User: The target is a bacterial ABM domain-containing protein.

Target sequence: MITITAVIRAKPGHEATMRDALVAVAAHVAANEPETIGFFISQSETEPGLFTTYERFTDQAAMDRHNTSAPVATFFGIAKPILDGEVILVTSQEVSATLR

Starting nanobody, numbered sequentially along the chain: QVQLQESGGGLVQPGGSLRLSCAASGFTGTLYRLSWVRQAPGEGREWVSYISVLNGSTYYADSVKGRFTIARDNVKNTLYLLMDSLKSDDTAVYYCARTDLSVADPTDVDAMDVWGQGTQVTVSS

A model of the two together, with the target as the first chain:
Amino acid sequence: MITITAVIRAKPGHEATMRDALVAVAAHVAANEPETIGFFISQSETEPGLFTTYERFTDQAAMDRHNTSAPVATFFGIAKPILDGEVILVTSQEVSATLR
Amino acid sequence: QVQLQESGGGLVQPGGSLRLSCAASGFTGTLYRLSWVRQAPGEGREWVSYISVLNGSTYYADSVKGRFTIARDNVKNTLYLLMDSLKSDDTAVYYCARTDLSVADPTDVDAMDVWGQGTQVTVSS
Repeated sequence: MITITAVIRAKPGHEATMRDALVAVAAHVAANEPETIGFFISQSETEPGLFTTYERFTDQAAMDRHNTSAPVATFFGIAKPILDGEVILVTSQEVSATLR
Repeated sequence: QVQLQESGGGLVQPGGSLRLSCAASGFTGTLYRLSWVRQAPGEGREWVSYISVLNGSTYYADSVKGRFTIARDNVKNTLYLLMDSLKSDDTAVYYCARTDLSVADPTDVDAMDVWGQGTQVTVSS
């Protein structure tokens, strides 16, 4: 199980645009990526421009299919001009999970 | 200023192995891919493989899948192409190149915005 944790920050005034762009990726994942078994997007309660993602893939190939998909390229076209700072992204091997 | 410089090319026999390196300098941010592209004599440029600097995802042309491995050393800012089971058809000048993550077709060589000067790989008995 491969995971991605990302921190993505929008410039002030662009929070809704970033949120909608992230949600569009999530919609694509839900419809088209059965091997992306978790795709969670959160917006900070205290810093509305701050978003985090947590993504779960069955294997490396599943992650690569997601990361190379056209909707993800579209997301970066929207997000890049409105980023506040750099994207922080960590790709990891999942070492523990509790799901209900 | 972003610069890419390839090395590690040479003459190798069919079935042999070779490792190419691409030294990257002046890079800022992470929202791009680094690719290997090759050009055989008298041919157009052919995309071979890329790796995303942001997320580490890799992709390969069908002609090299299972034989070539792309990797990146984040500390040294160096891109590698490990080439195994080399064939005469792999004879080409190999370039490293950069593409923005927002480019819809990351295999489109005309969308690549930074190029190295190339290193020659010759597969011959």

Expert: All structures and binding outcomes here are computed predictions, not experimental measurements.

User: Is L31N in the binder a gain-of-affinity mutation?

Expert: No, predicted affinity falls sharply, and the starting design remains the current lead. In CDR1, L31 rests against target F76, K80 and V87. With asparagine, the binder cannot be placed reliably, which suggests that a polar amide suits this largely greasy patch poorly.

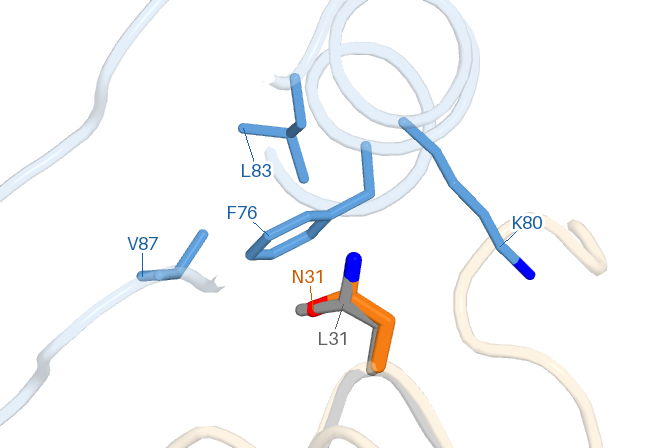
L31N overlaid on the earlier design's pose, with the old side chain gray, the new one orange, and target F76, K80, L83 and V87 blue. Here and below, any dashes link polar atoms that lie close in one sampled model; the description keeps to bonds found in a majority of the models.

User: Does the N55Y variant bind more strongly or more weakly?

Expert: Much more strongly in the prediction, so it becomes the current lead. In CDR2, N55 lies against target N67 and L89. Tyrosine keeps these contacts and also reaches F76, on a target helix. The ring's broader surface probably outweighs the loss of binder S57's hydrogen bond to target D64 and of binder S102's packing against F76.

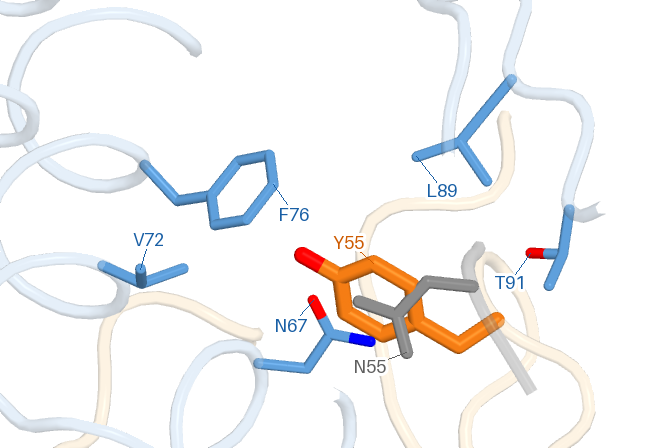
N55Y with target N67, V72, F76, L89 and T91.

User: Is binding better after S102A, or not?

Expert: Not better: predicted binding is about the same, and the lead keeps S102. Serine and alanine at this CDR3 position both just graze target A73, F76 and G77, so the hydroxyl appears to contribute little.

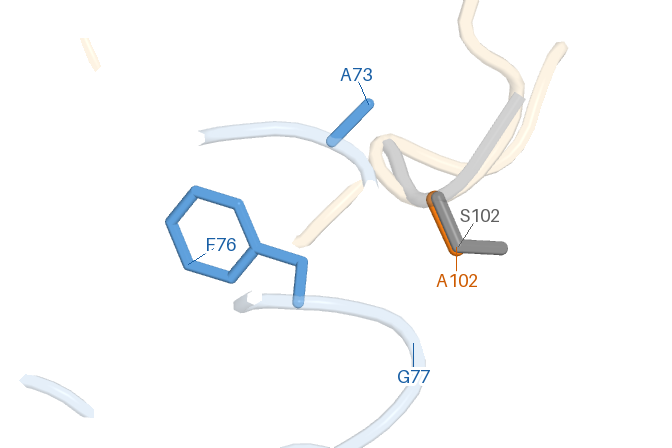
S102A with target A73, F76 and G77.

User: Does Y55L raise affinity?

Expert: No, it greatly reduces predicted affinity, so Y55 stays. Leucine still meets target N67 and F76 but loses L89. Binder S57 gains hydrogen bonds to target D64 and N67, while binder Y59 loses its bond to D64. Hydrophobicity alone seems insufficient without tyrosine's reach.

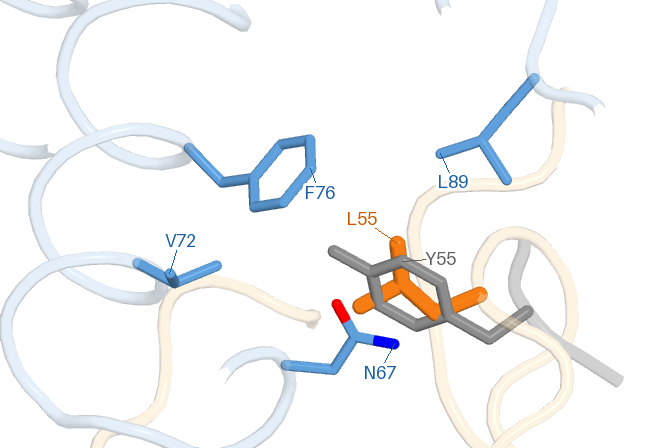
Y55L with target N67, V72, F76 and L89.

User: Which word fits binding with S102I, stronger or weaker?

Expert: Weaker, as modelled, and the mutation is dropped. Isoleucine presses against target F76 and G77, which serine only skims, but binder Y55 loses its contact with F76. The added bulk may disturb a more useful interaction than it creates.

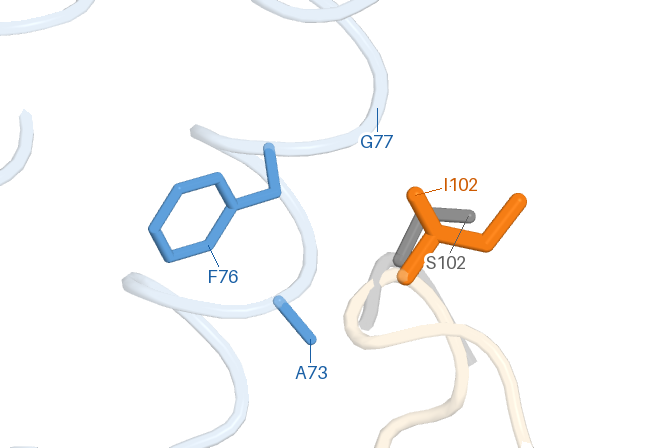
S102I with target A73, F76 and G77.

User: Does D100Y make binding better, or not?

Expert: It is predicted to make binding far worse, so D100 stays. This CDR3 aspartate forms a salt bridge with target K80. Tyrosine removes the negative charge, a likely reason that the variant has no dependable bound arrangement.

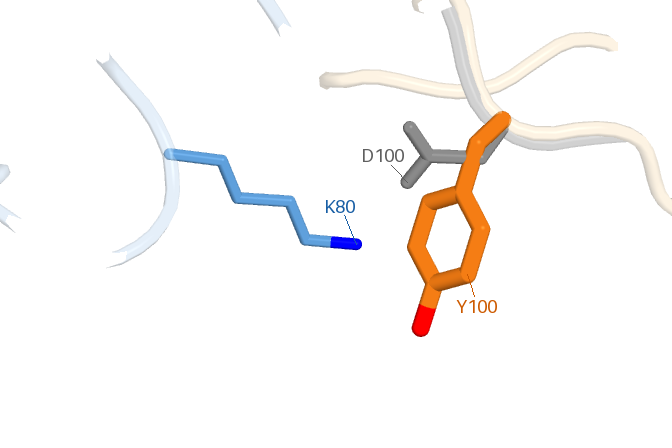
D100Y overlaid on the earlier design's pose, with target K80.

User: Is P106G a gain-of-affinity mutation?

Expert: Yes, predicted affinity improves greatly, and the current lead now carries N55Y+P106G. Neither proline nor glycine at this CDR3 position touches the target consistently, so contacts do not explain the gain. Glycine might let the loop adopt a shape that proline's ring restricts.

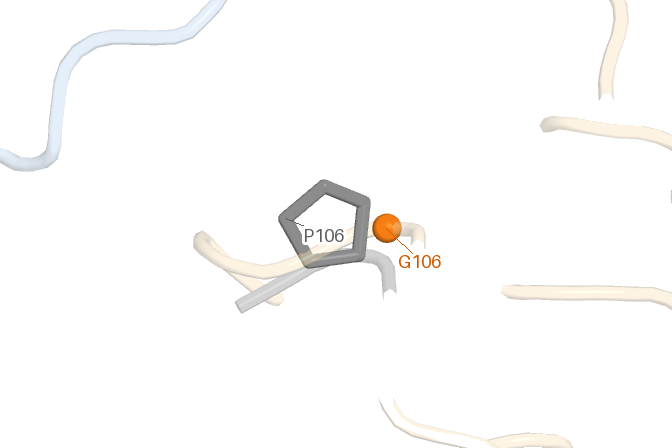
P106G, with no target residue near enough to be drawn.

User: Is binding stronger or weaker with the reversion Y55N?

Expert: Much weaker by prediction, so the lead is unchanged. Asparagine keeps target N67 and L89 and adds a backbone hydrogen bond to target T91, but gives up F76. Binder Y50 settles against target T68, and binder S57 replaces Y59 in bonding to and packing against target D64. These gains apparently cannot make up for the missing ring.

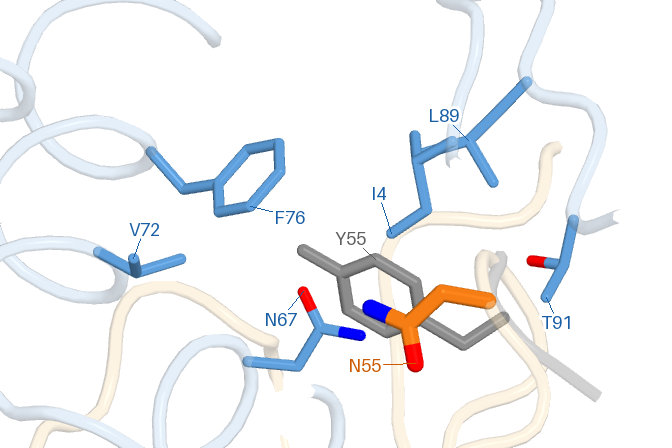
Y55N with target I4, N67, V72, F76, L89 and T91.

User: Is binding better after S102Y, or not?

Expert: No, computed binding is worse, and S102 stays. Serine's light touch on target A73, F76 and G77 becomes firmer packing against G77. As with isoleucine, closer contact brings no benefit, suggesting there is little room beside this helix.

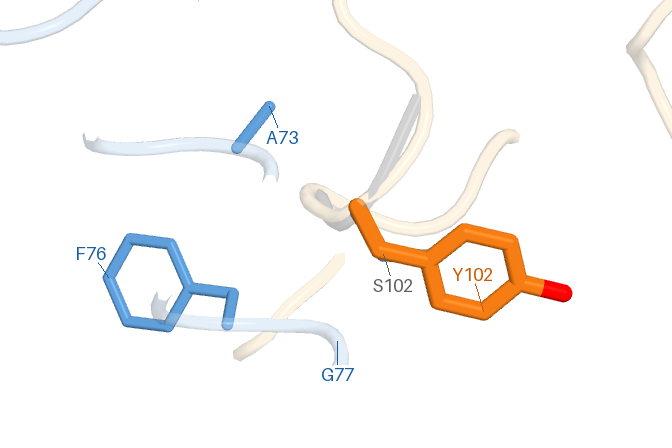
S102Y with target A73, F76 and G77.

User: Does L54P increase affinity?

Expert: No, predicted affinity drops steeply, and the lead keeps L54. This CDR2 leucine nestles against target F76, V87 and L89, whereas the proline variant cannot be positioned with confidence. Proline probably removes hydrophobic contact and may also distort the loop.

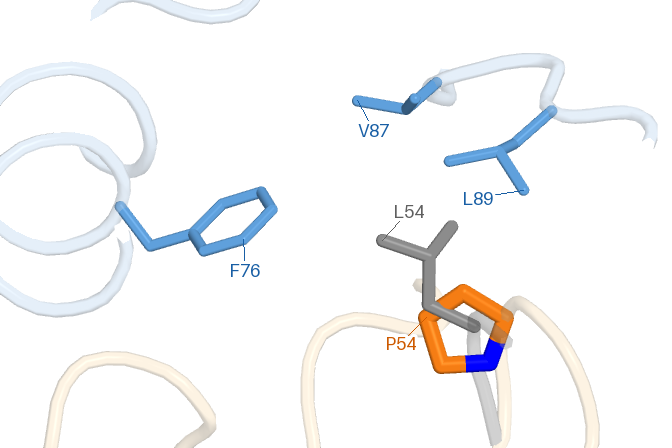
L54P overlaid on the earlier design's pose, with target F76, V87 and L89.

User: And the L54V variant's binding: stronger or weaker?

Expert: Far weaker in the model, so leucine stays. Valine holds on to target L89 but loses F76 and V87. It is hydrophobic too, but shorter and branched closer to the backbone, and it seems unable to span the patch.

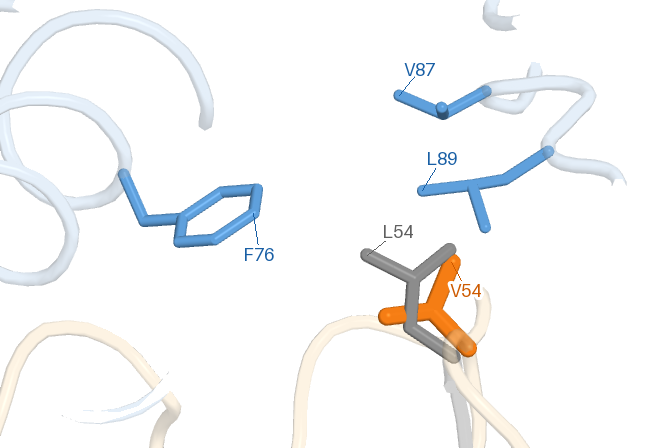
L54V with target F76, V87 and L89.

User: With P106G now present, is binding better after D100Y, or not?

Expert: No, it is again predicted to be far worse, and D100 is kept. The salt bridge to target K80 gives way to a glancing contact with that lysine. This supports the idea that charge matters more than surface area here.

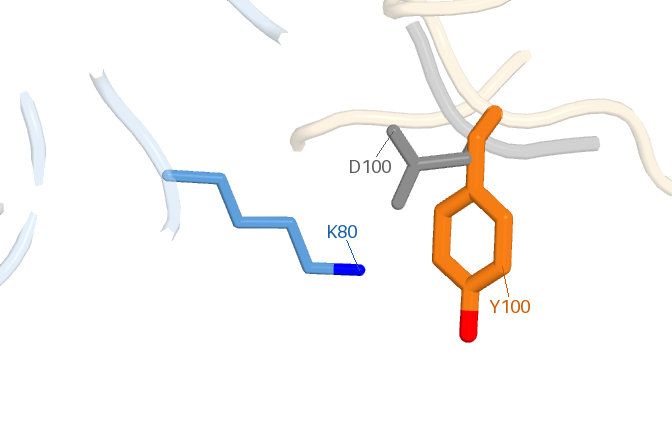
D100Y with target K80.

User: Does Y55S bring a gain in affinity?

Expert: No, a large loss is predicted, so the lead stands. Where tyrosine lies against target N67, F76 and L89, serine merely brushes L89 and T91. A hydroxyl on so short a side chain probably leaves the space unfilled.

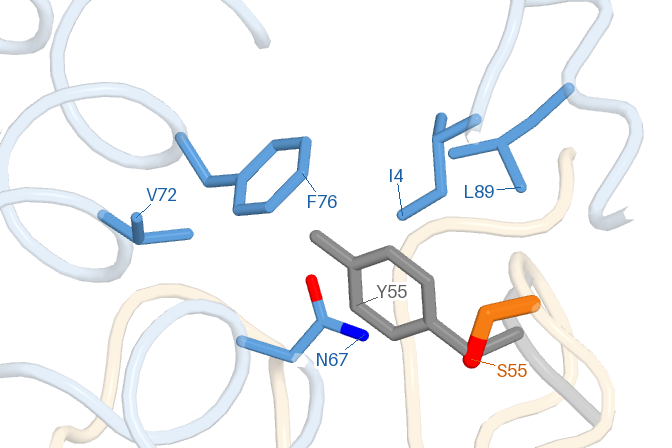
Y55S with target I4, N67, V72, F76 and L89.

User: Does Y59H make binding stronger or weaker?

Expert: Neither: predicted binding is about equal, and Y59 stays. This CDR2 tyrosine hydrogen-bonds to target D64 and rests against it, while histidine only grazes target D64 and T68. Binder L31 meanwhile gains contact with target V87. Either the D64 interaction matters little or that gain offsets its loss.

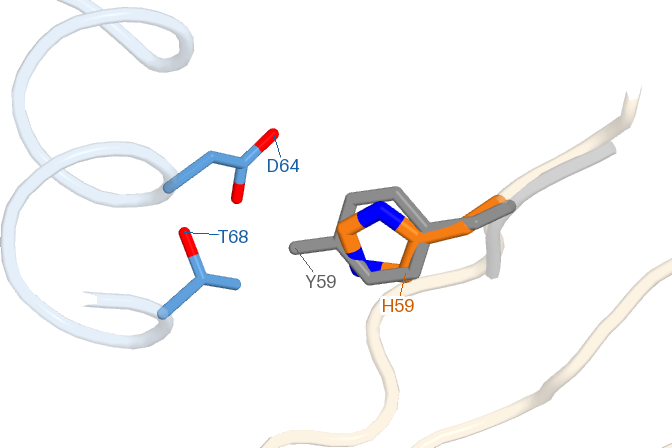
Y59H with target D64 and T68.

User: Is binding better with S57L, or not?

Expert: No, modelled binding is far worse, so serine is kept. In CDR2, S57 lightly touches target D64. Leucine skims target Q60, M63, D64 and N67 without settling against them, and binder A104 loses its contact with target A70. A larger, greasy side chain may fit this mostly polar surface poorly and shift the binder.

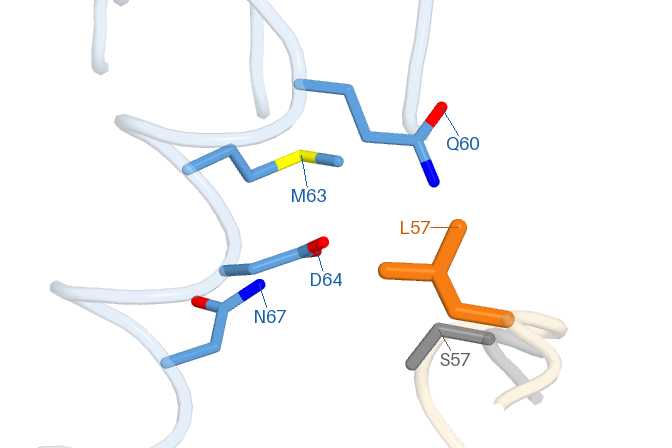
S57L with target Q60, M63, D64 and N67.

User: Is Y55T a gain-of-affinity mutation?

Expert: No, predicted affinity is much lower, and Y55 stays. Like asparagine, threonine keeps target N67 and L89, adds a backbone hydrogen bond to T91 and loses F76. Binder Y50 again meets target T68, and binder S57 takes over Y59's hydrogen bond and packing at target D64. Of the residues tried here, only tyrosine lies against both F76 and L89, which may explain its advantage.

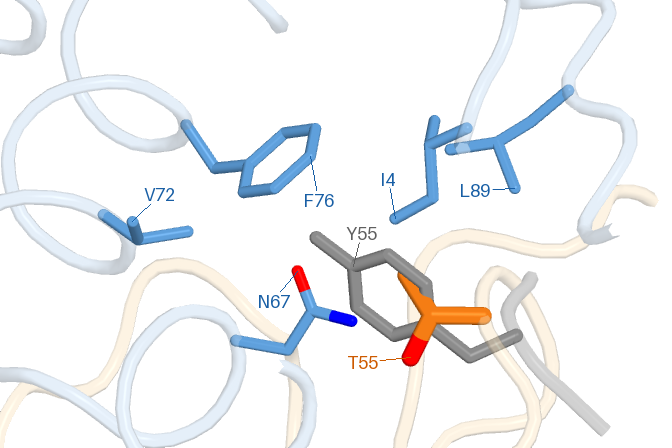
Y55T with target I4, N67, V72, F76 and L89.

User: Which design is best overall?

Expert: N55Y+P106G, which is predicted to bind far better than the starting design and has a confidently modelled interface.

Its sequence: QVQLQESGGGLVQPGGSLRLSCAASGFTGTLYRLSWVRQAPGEGREWVSYISVLYGSTYYADSVKGRFTIARDNVKNTLYLLMDSLKSDDTAVYYCARTDLSVADGTDVDAMDVWGQGTQVTVSS

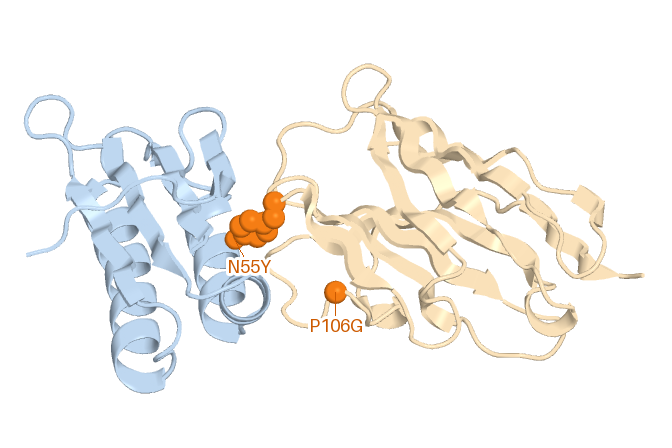
The whole final complex, with the target pale blue, the binder pale orange, and the N55Y+P106G changes as orange spheres.

User: What does this target want from a binder?

Expert: The predictions favor hydrophobic cover over target F76 and the neighboring V87 and L89. Binder L31, L54, Y55 and L101 all meet F76. Leucine is preferred at 31 and 54, and tyrosine at 55, where it spans target N67, F76 and L89. Beside this patch, the predictions favor a negative charge at binder 100 to pair with target K80. Binder L101 and A104, the latter against target A70, are part of the interface, but no variant tests them.

Elsewhere on the binder, the predictions favor a small residue at 102, serine over leucine at 57, and glycine over proline at 106, even without a steady contact there. Position 59 accepts histidine about as well as tyrosine. The changes to avoid are asparagine at 31, valine or proline at 54, smaller non-aromatic residues at 55, trading the charge at 100 for tyrosine, and added bulk at 57 or 102.